# An Antibody Fv Against a Glyoxalase-Like Domain

The target is a glyoxalase-like domain protein from Planctomycetaceae, and the sequence used here may be one domain of the full protein.

Target sequence: MRIEHFAIYAEDTIELADWYCEKFGLKVVFRNEQQPPVFFVADESGMSIEIIGRPPRAQPIDFGDVFHFAFIVDDFDATVAELTAKGVPFEDEIQFADGAVRICYFADPAGNRGQVVYRSQPL

The site combines helices, loops and short stretches of strand. One helix presents Glu15, Leu16, Trp19 and Lys23, and another presents Ala81, Thr84, Ala85 and Lys86 before leading into a loop from Gly87 to Asp92. Phe63, Ala107 and Pro109 also belong to this surface.

The binder is an antibody Fv, numbered sequentially along each chain.

Starting sequences: VH: QVELVQSGAEVKKPGESLKISCKGSGYKFNNYWLGWVRQAPGKGLEWMGIIWPVISLTRYSPSFQGQVTISADKSISTAYLQWSSLKASDTAMYYCARMGGLGSKSVLDYWGQGTLVTVSS VL: DIALTQPASVSGSPGQSITISCTGTSSDPGYKLVFSWYQQHPGKAPKLMIYEDSKRPSGVSNRFSGSKSGNTASLTISGLQAEDEADYYCSSLRTKKVAFVFGGGTKLTVL

The two are predicted to dock like this:
Amino acid sequence: MRIEHFAIYAEDTIELADWYCEKFGLKVVFRNEQQPPVFFVADESGMSIEIIGRPPRAQPIDFGDVFHFAFIVDDFDATVAELTAKGVPFEDEIQFADGAVRICYFADPAGNRGQVVYRSQPL
Amino acid sequence: QVELVQSGAEVKKPGESLKISCKGSGYKFNNYWLGWVRQAPGKGLEWMGIIWPVISLTRYSPSFQGQVTISADKSISTAYLQWSSLKASDTAMYYCARMGGLGSKSVLDYWGQGTLVTVSS
Amino acid sequence: DIALTQPASVSGSPGQSITISCTGTSSDPGYKLVFSWYQQHPGKAPKLMIYEDSKRPSGVSNRFSGSKSGNTASLTISGLQAEDEADYYCSSLRTKKVAFVFGGGTKLTVL
Repeated sequence: MRIEHFAIYAEDTIELADWYCEKFGLKVVFRNEQQPPVFFVADESGMSIEIIGRPPRAQPIDFGDVFHFAFIVDDFDATVAELTAKGVPFEDEIQFADGAVRICYFADPAGNRGQVVYRSQPL
Repeated sequence: QVELVQSGAEVKKPGESLKISCKGSGYKFNNYWLGWVRQAPGKGLEWMGIIWPVISLTRYSPSFQGQVTISADKSISTAYLQWSSLKASDTAMYYCARMGGLGSKSVLDYWGQGTLVTVSS
Repeated sequence: DIALTQPASVSGSPGQSITISCTGTSSDPGYKLVFSWYQQHPGKAPKLMIYEDSKRPSGVSNRFSGSKSGNTASLTISGLQAEDEADYYCSSLRTKKVAFVFGGGTKLTVL
């Protein structure tokens, strides 16, 4: 058994899929004909992010305390700089274990929380 | 199509508060950073700061940190620039601008018409 | 820190080519600057003319061209016209904390 995918939500799934493909270099590996369409986007690792439509909400969700996902990276400073130049909205860096773990959170246009993480010792 | 419409000119006295606005239309407001630029009379462009409206994440130029507040109301596609106590040196034209991704590096691709703020005794 | 230096003014005659320079300095060794250029007519908002050193947005005349050598950017206007008389600003994005830096501006006069 292995993790195949997780899901994130957007009112406009086309825009969110395009954003992840443009900013993070992901590829659309599946799209259906629902309204809005469901997307699966993936990198070269084969694990997918499912992008599902959600209805408008009367109250916003504070996603900071609910959910995030992470991209692991080899060169933290270079990757954060490159993504920032593309317009990815990073929060301030957080470090753990004296810099053995380095994290920047970002917020996508649909309000989902992601992160870029460096680990000196892979999980 | 992409349009940034700013609030009208303001004439104020030192010590007064002010909040000016920038309303975006013709694009998905939440998909872009929105920034503020100052131009004092006869002077060049100065970067003030930027906001990601979805979570109100702000980044200020050091010269303006603590001097102004940048905010947004994403439900009405509007960003704000606010002073709690104006100074005569705040007399300037203020522009909002969208940070767009033309190619691999972001630029200020669309600009508002400007809001002239005059602060005098 | 990033600083951008432009000449205060340049001038040219109709039909000539002129070049506006922008020299960047950075306190970070090895940092390579990426430049954009904005045109501003009196009383008007700036307009993006060049991005990523040399690329033109849709709707910008091919009379405007950009280039870079090291951390010095150049904006060249060929076939100079009266309506090109404006202020021109170079800019670069600082990525560690999202911030645009502007040059001091160059006033172009068409004689």

All structures and outcomes described here are computed predictions of binding, and none has been measured. Each variant is made from, and compared with, the best design so far, called the parent sequence.

## The target loop at Gly87 and the helix before it

The first variant changes heavy-chain tryptophan 33 to valine, and predicted binding is greatly reduced. In the parent sequence, this CDR-H1 tryptophan lies against target Gly87 and Pro89 and forms a hydrogen bond with the Gly87 backbone. With valine, the calculation finds no reliable arrangement of the complex. Glycine leaves the main chain exposed to a flat ring, and a short, branched side chain probably cannot replace either the indole's surface or its NH donor.

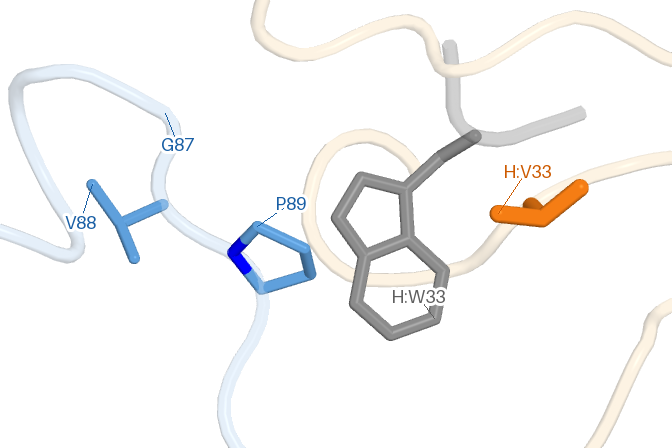
Heavy-chain tryptophan 33 (gray) to valine (orange), with target Gly87, Val88 and Pro89 in blue. These views use one predicted model apiece and draw its polar contacts as dashes; the text counts only contacts that most of the models share.

Heavy-chain leucine 57 to lysine, together with heavy-chain serine 106 to isoleucine, is strongly disfavored by the calculation. Leu57 in CDR-H2 rests on target Pro89, while Ser106 in CDR-H3 hydrogen-bonds to the backbone of target Ala85 through both its main chain and its side chain. The variant cannot be placed on the target with confidence. Lysine brings charge to a nonpolar contact and isoleucine replaces a hydroxyl with bulk, so either change could be responsible.

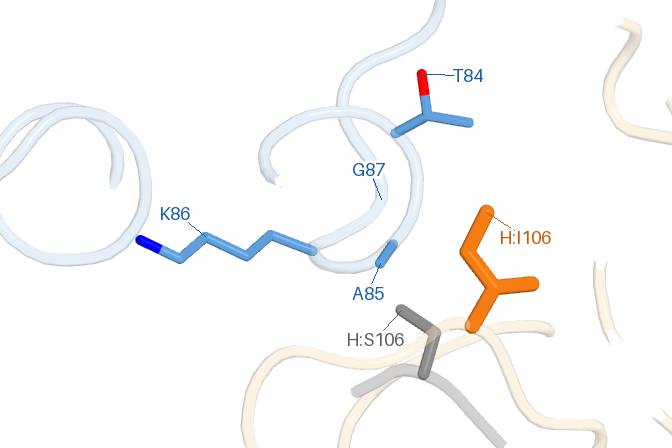
Heavy-chain serine 106 to isoleucine, beside target Thr84, Ala85, Lys86 and Gly87.

With heavy-chain serine 104 changed to lysine, predicted binding is improved, and this variant becomes the parent sequence. Both the old and the new CDR-H3 residue only graze target Ala85 and Lys86. The contacts do not explain the gain.

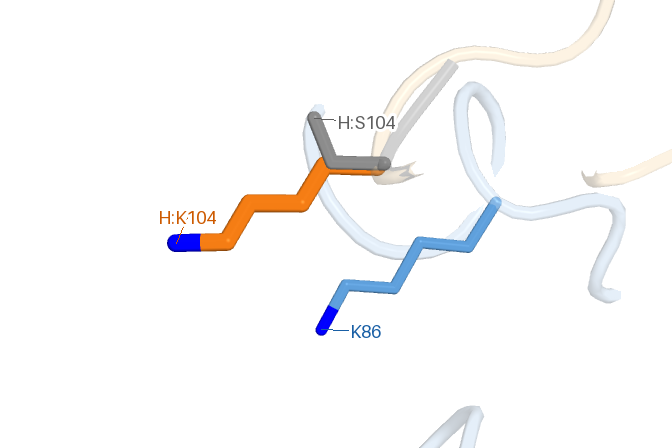
Heavy-chain serine 104 to lysine, near target Lys86.

## The proline patch and its surroundings

A variant combining heavy-chain tryptophan 52 to leucine with light-chain threonine 95 to alanine shows a large reduction in predicted binding. Trp52 in CDR-H2 contacts target Pro89 and Pro109 and hydrogen-bonds to the backbone of target Ala107. Thr95 in CDR-L3 sits against Ala81, Thr84 and Ala85 on the target helix. Both replacements are smaller, and no dependable model of the complex results, but the pair does not reveal how much each contributes.

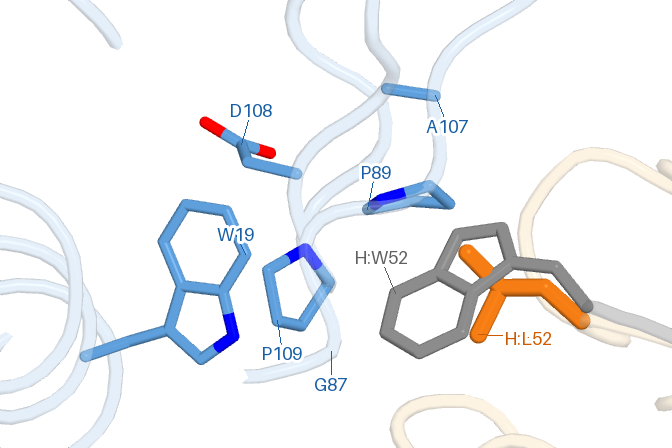
Heavy-chain tryptophan 52 to leucine, overlaid on the parent's pose, with target Trp19, Pro89, Ala107 and Pro109.

Heavy-chain tryptophan 52 to proline, made alone, is strongly disfavored. The position of the antibody on the target becomes uncertain. Proline offers neither an aromatic face for the target's proline rings nor a donor for its Ala107 backbone, and it may also distort CDR-H2 by restricting the main chain.

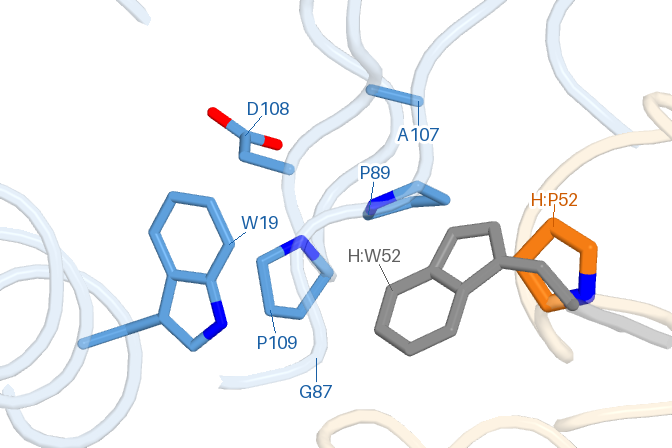
Heavy-chain tryptophan 52 to proline, among target Trp19, Pro89, Ala107 and Pro109.

The next variant changes heavy-chain isoleucine 55 to threonine and heavy-chain glycine 101 to asparagine. Predicted binding is improved, and both changes are carried forward. Ile55 lies against target Ala107, which the smaller, more polar Thr55 only brushes. Gly101 in CDR-H3 has no consistent partner, whereas Asn101 forms a hydrogen bond with target Lys23. An amide oxygen is a suitable acceptor for lysine, making this bond a plausible contributor, although neither change is tested alone.

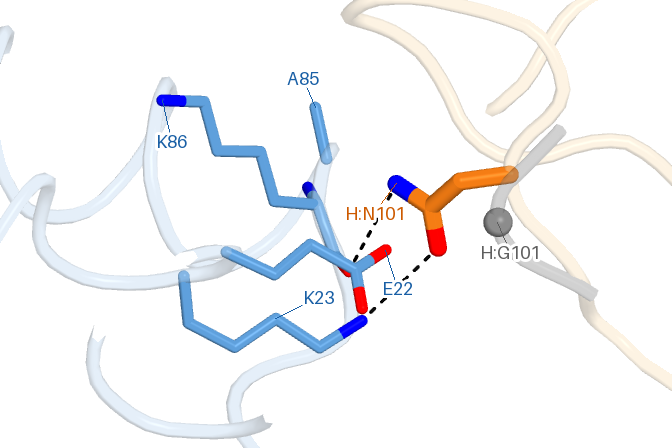
Heavy-chain glycine 101 to asparagine, with target Glu22, Lys23, Ala85 and Lys86.

When heavy-chain tryptophan 52 is changed to glutamine, predicted binding is sharply reduced. No well-defined complex emerges. Glutamine could in principle donate a hydrogen bond to the target Ala107 backbone, as tryptophan does. The result suggests that a donor is insufficient without a broad, rigid ring to cover target Pro89 and Pro109.

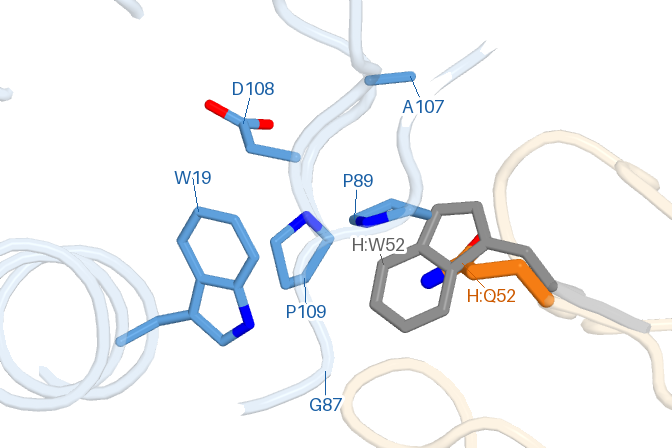
Heavy-chain tryptophan 52 to glutamine, overlaid on the parent's pose, near target Pro89, Ala107 and Pro109.

## Around target Asp92 and Ala107

Heavy-chain arginine 59 to tyrosine is heavily disfavored by the calculation. Arg59 in CDR-H2 forms a salt bridge with target Asp92 and a hydrogen bond with the backbone of target Phe90. The tyrosine variant has no trustworthy bound geometry. Arginine's long, positively charged side chain can serve a carboxylate and a backbone carbonyl at once, a role that a neutral phenol is unlikely to fill.

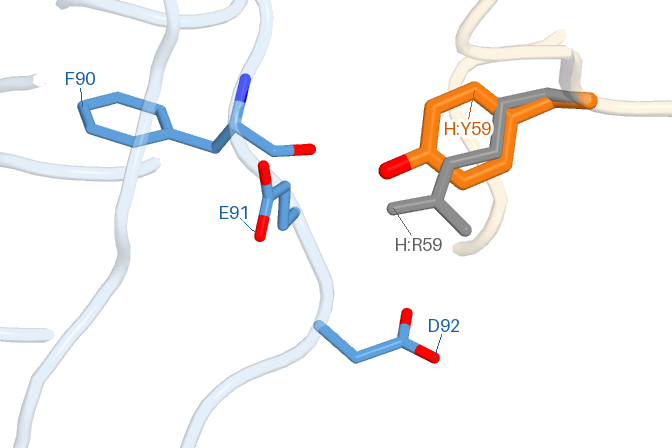
Heavy-chain arginine 59 to tyrosine, overlaid on the parent's pose, beside target Phe90, Glu91 and Asp92.

Changing heavy-chain threonine 55 to valine along with light-chain lysine 97 to aspartate greatly reduces predicted binding. Val55 settles against target Ala107 more closely than threonine does. In CDR-L3, the salt bridge from Lys97 to target Asp92 disappears, and Asp97 finds no lasting partner. Light-chain Thr95 also loses its contact with target Ala81. Charge reversal near an acidic residue is a tempting explanation, but this variant cannot separate the two changes.

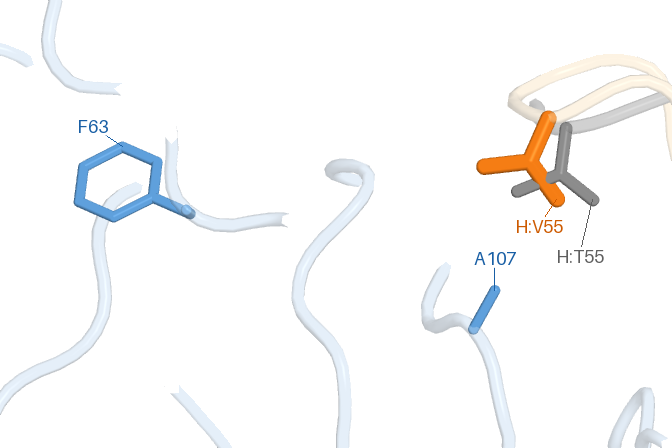
Heavy-chain threonine 55 to valine, with target Phe63 and Ala107.

Light-chain lysine 97 to asparagine leaves predicted binding essentially unchanged, and the parent sequence keeps its lysine. Asn97 makes no persistent contact with the target, so the salt bridge to target Asp92 is lost at little apparent cost. A salt bridge visible in a model need not contribute much, perhaps because pairing the charges only just repays the cost of removing their water.

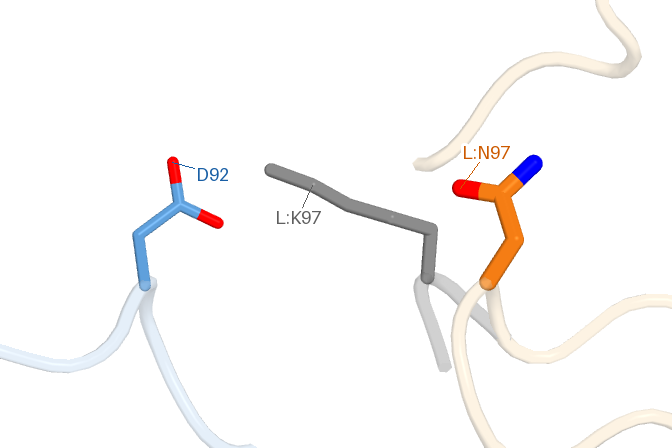
Light-chain lysine 97 to asparagine, near target Asp92.

Heavy-chain threonine 55 to valine, now on its own, is strongly disfavored. Valine again lies against target Ala107, and the salt bridge between light-chain Lys97 and target Asp92 is lost, though the preceding variant suggests that this matters little. Valine is thus sufficient for a large loss without any charge reversal. Since threonine and valine are nearly the same shape, the hydroxyl may help with solvation or loop conformation, but the contacts do not establish a cause.

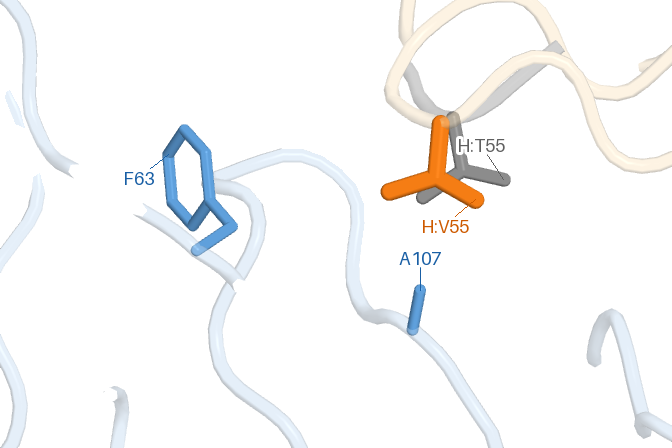
Heavy-chain threonine 55 to valine as a single change, beside target Phe63 and Ala107.

## Target Pro109 and the neighboring helix

For heavy-chain tryptophan 52 to phenylalanine, predicted binding is greatly reduced. Even with an aromatic ring retained, the calculation does not settle on a convincing complex. Phenylalanine is smaller and has no side-chain donor for the target Ala107 backbone. Taken with the other replacements here, this suggests that the site needs the indole's combination of breadth and hydrogen bonding.

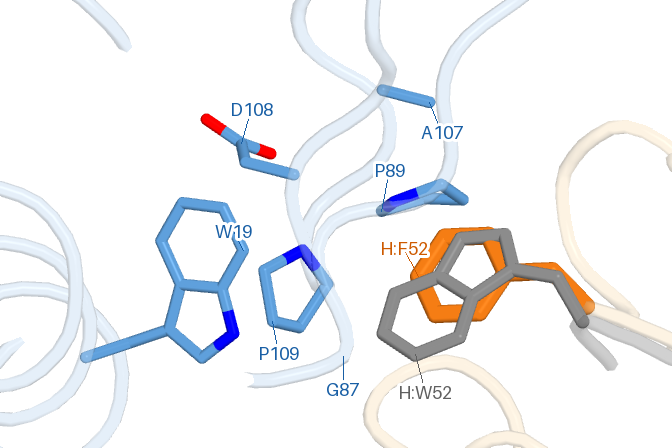
Heavy-chain tryptophan 52 to phenylalanine, with target Trp19, Pro89, Ala107 and Pro109.

Heavy-chain valine 54 to alanine is also strongly disfavored by the calculation. Val54 in CDR-H2 leans on target Pro109, and the alanine variant cannot be positioned reliably. The valine's methyl groups probably complete the nonpolar cover that heavy-chain Trp52 gives this proline, so a modest-looking contact may carry considerable weight.

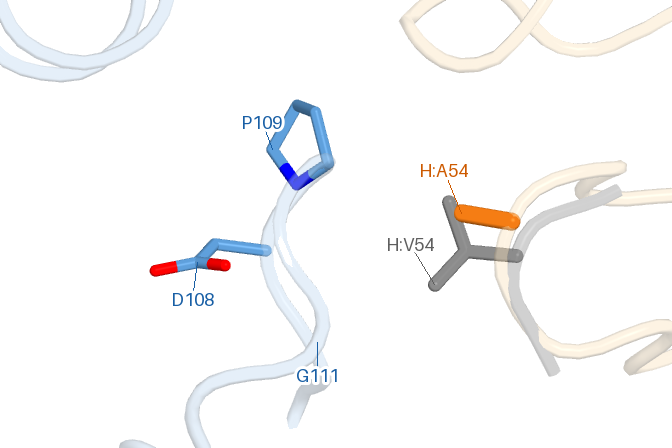
Heavy-chain valine 54 to alanine, overlaid on the parent's pose, near target Asp108, Pro109 and Gly111.

Heavy-chain asparagine 31 to tyrosine is favored by the calculation and enters the parent sequence. Asn31 in CDR-H1 hydrogen-bonds to target Glu15 and touches target Pro109. Tyr31 keeps the proline contact, extends along Glu15, Leu16 and Trp19 of the target helix, and hydrogen-bonds to the Leu16 backbone. This broader fit appears to outweigh the loss of the hydrogen bond to Glu15 and, elsewhere, of the salt bridge from light-chain Lys97 to target Asp92.

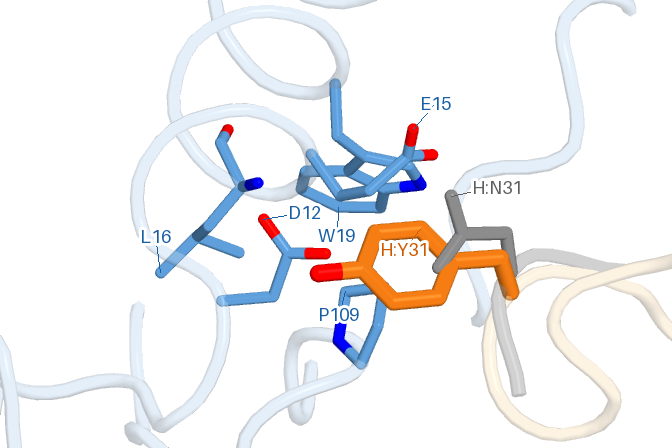
Heavy-chain asparagine 31 to tyrosine, with target Asp12, Glu15, Leu16, Trp19 and Pro109.

On changing heavy-chain tyrosine 31 to histidine, predicted binding is reduced, so tyrosine stays. His31 still meets target Glu15 and Pro109, but the contacts with target Leu16 and Trp19 and the backbone hydrogen bond are gone. The light-chain Lys97 salt bridge returns without making up the difference. Histidine, like asparagine, seems too short to reach this part of the helix.

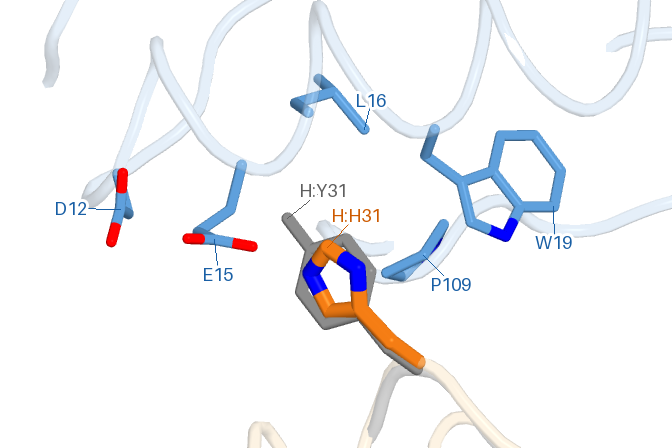
Heavy-chain tyrosine 31 to histidine, beside target Glu15, Leu16, Trp19 and Pro109.

## The light chain at target Thr84

With light-chain valine 98 changed to isoleucine, predicted binding is about the same, and valine is retained. Either CDR-L3 residue rests against target Thr84. The extra carbon gains no new partner, which suggests some tolerance for size at this position.

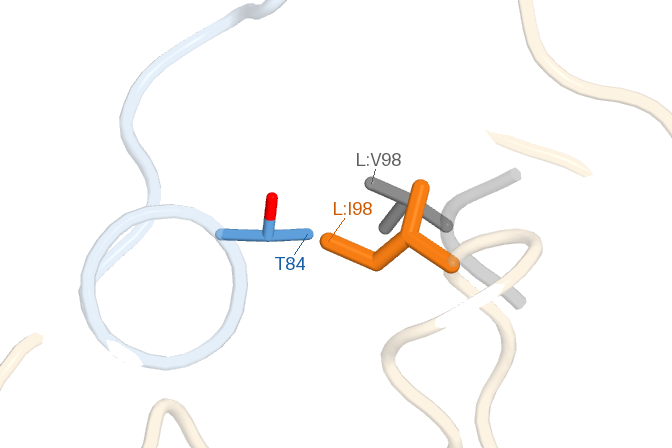
Light-chain valine 98 to isoleucine, next to target Thr84.

## The interface as a whole

The best design of the series carries four heavy-chain changes: asparagine 31 to tyrosine, isoleucine 55 to threonine, glycine 101 to asparagine and serine 104 to lysine. Its predicted binding is greatly improved over the start, and its interface is modelled with confidence.

Final sequences: VH: QVELVQSGAEVKKPGESLKISCKGSGYKFNYYWLGWVRQAPGKGLEWMGIIWPVTSLTRYSPSFQGQVTISADKSISTAYLQWSSLKASDTAMYYCARMGNLGKKSVLDYWGQGTLVTVSS VL: DIALTQPASVSGSPGQSITISCTGTSSDPGYKLVFSWYQQHPGKAPKLMIYEDSKRPSGVSNRFSGSKSGNTASLTISGLQAEDEADYYCSSLRTKKVAFVFGGGTKLTVL

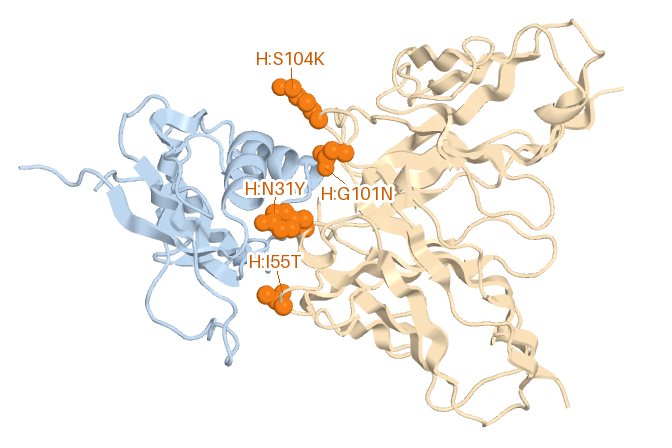
The final complex, with the target in pale blue, the binder in pale orange and side chains that differ from the start as orange spheres.

The predictions favor large aromatic side chains that cover the target's prolines while hydrogen-bonding to its backbone. Heavy-chain Tyr31, Trp33 and Trp52 all follow this pattern, bonding to target Leu16, Gly87 and Ala107 respectively. Beside them, the calculation prefers nonpolar heavy-chain Val54 against target Pro109, and positively charged heavy-chain Arg59 spanning target Phe90 and Asp92.

Around this core, the favored heavy-chain residues are mostly polar. Threonine is preferred to valine at position 55 and touches target Phe63 in the final model. Asn101, introduced with it, reaches target Lys23 and the Lys86 backbone, while Lys104 helps for no evident structural reason. Heavy-chain Leu57 and Ser106 are best kept, although they are tested only as a pair. The light chain covers the target helix around Thr84 and Ala85, and accepts asparagine at its position 97 or isoleucine at 98.

The predictions argue against shrinking the aromatic residues or heavy-chain Val54, and against trading heavy-chain Arg59 for a neutral ring. They also counsel caution with changes that look conservative, since both phenylalanine at heavy-chain position 52 and valine at 55 greatly reduce predicted binding.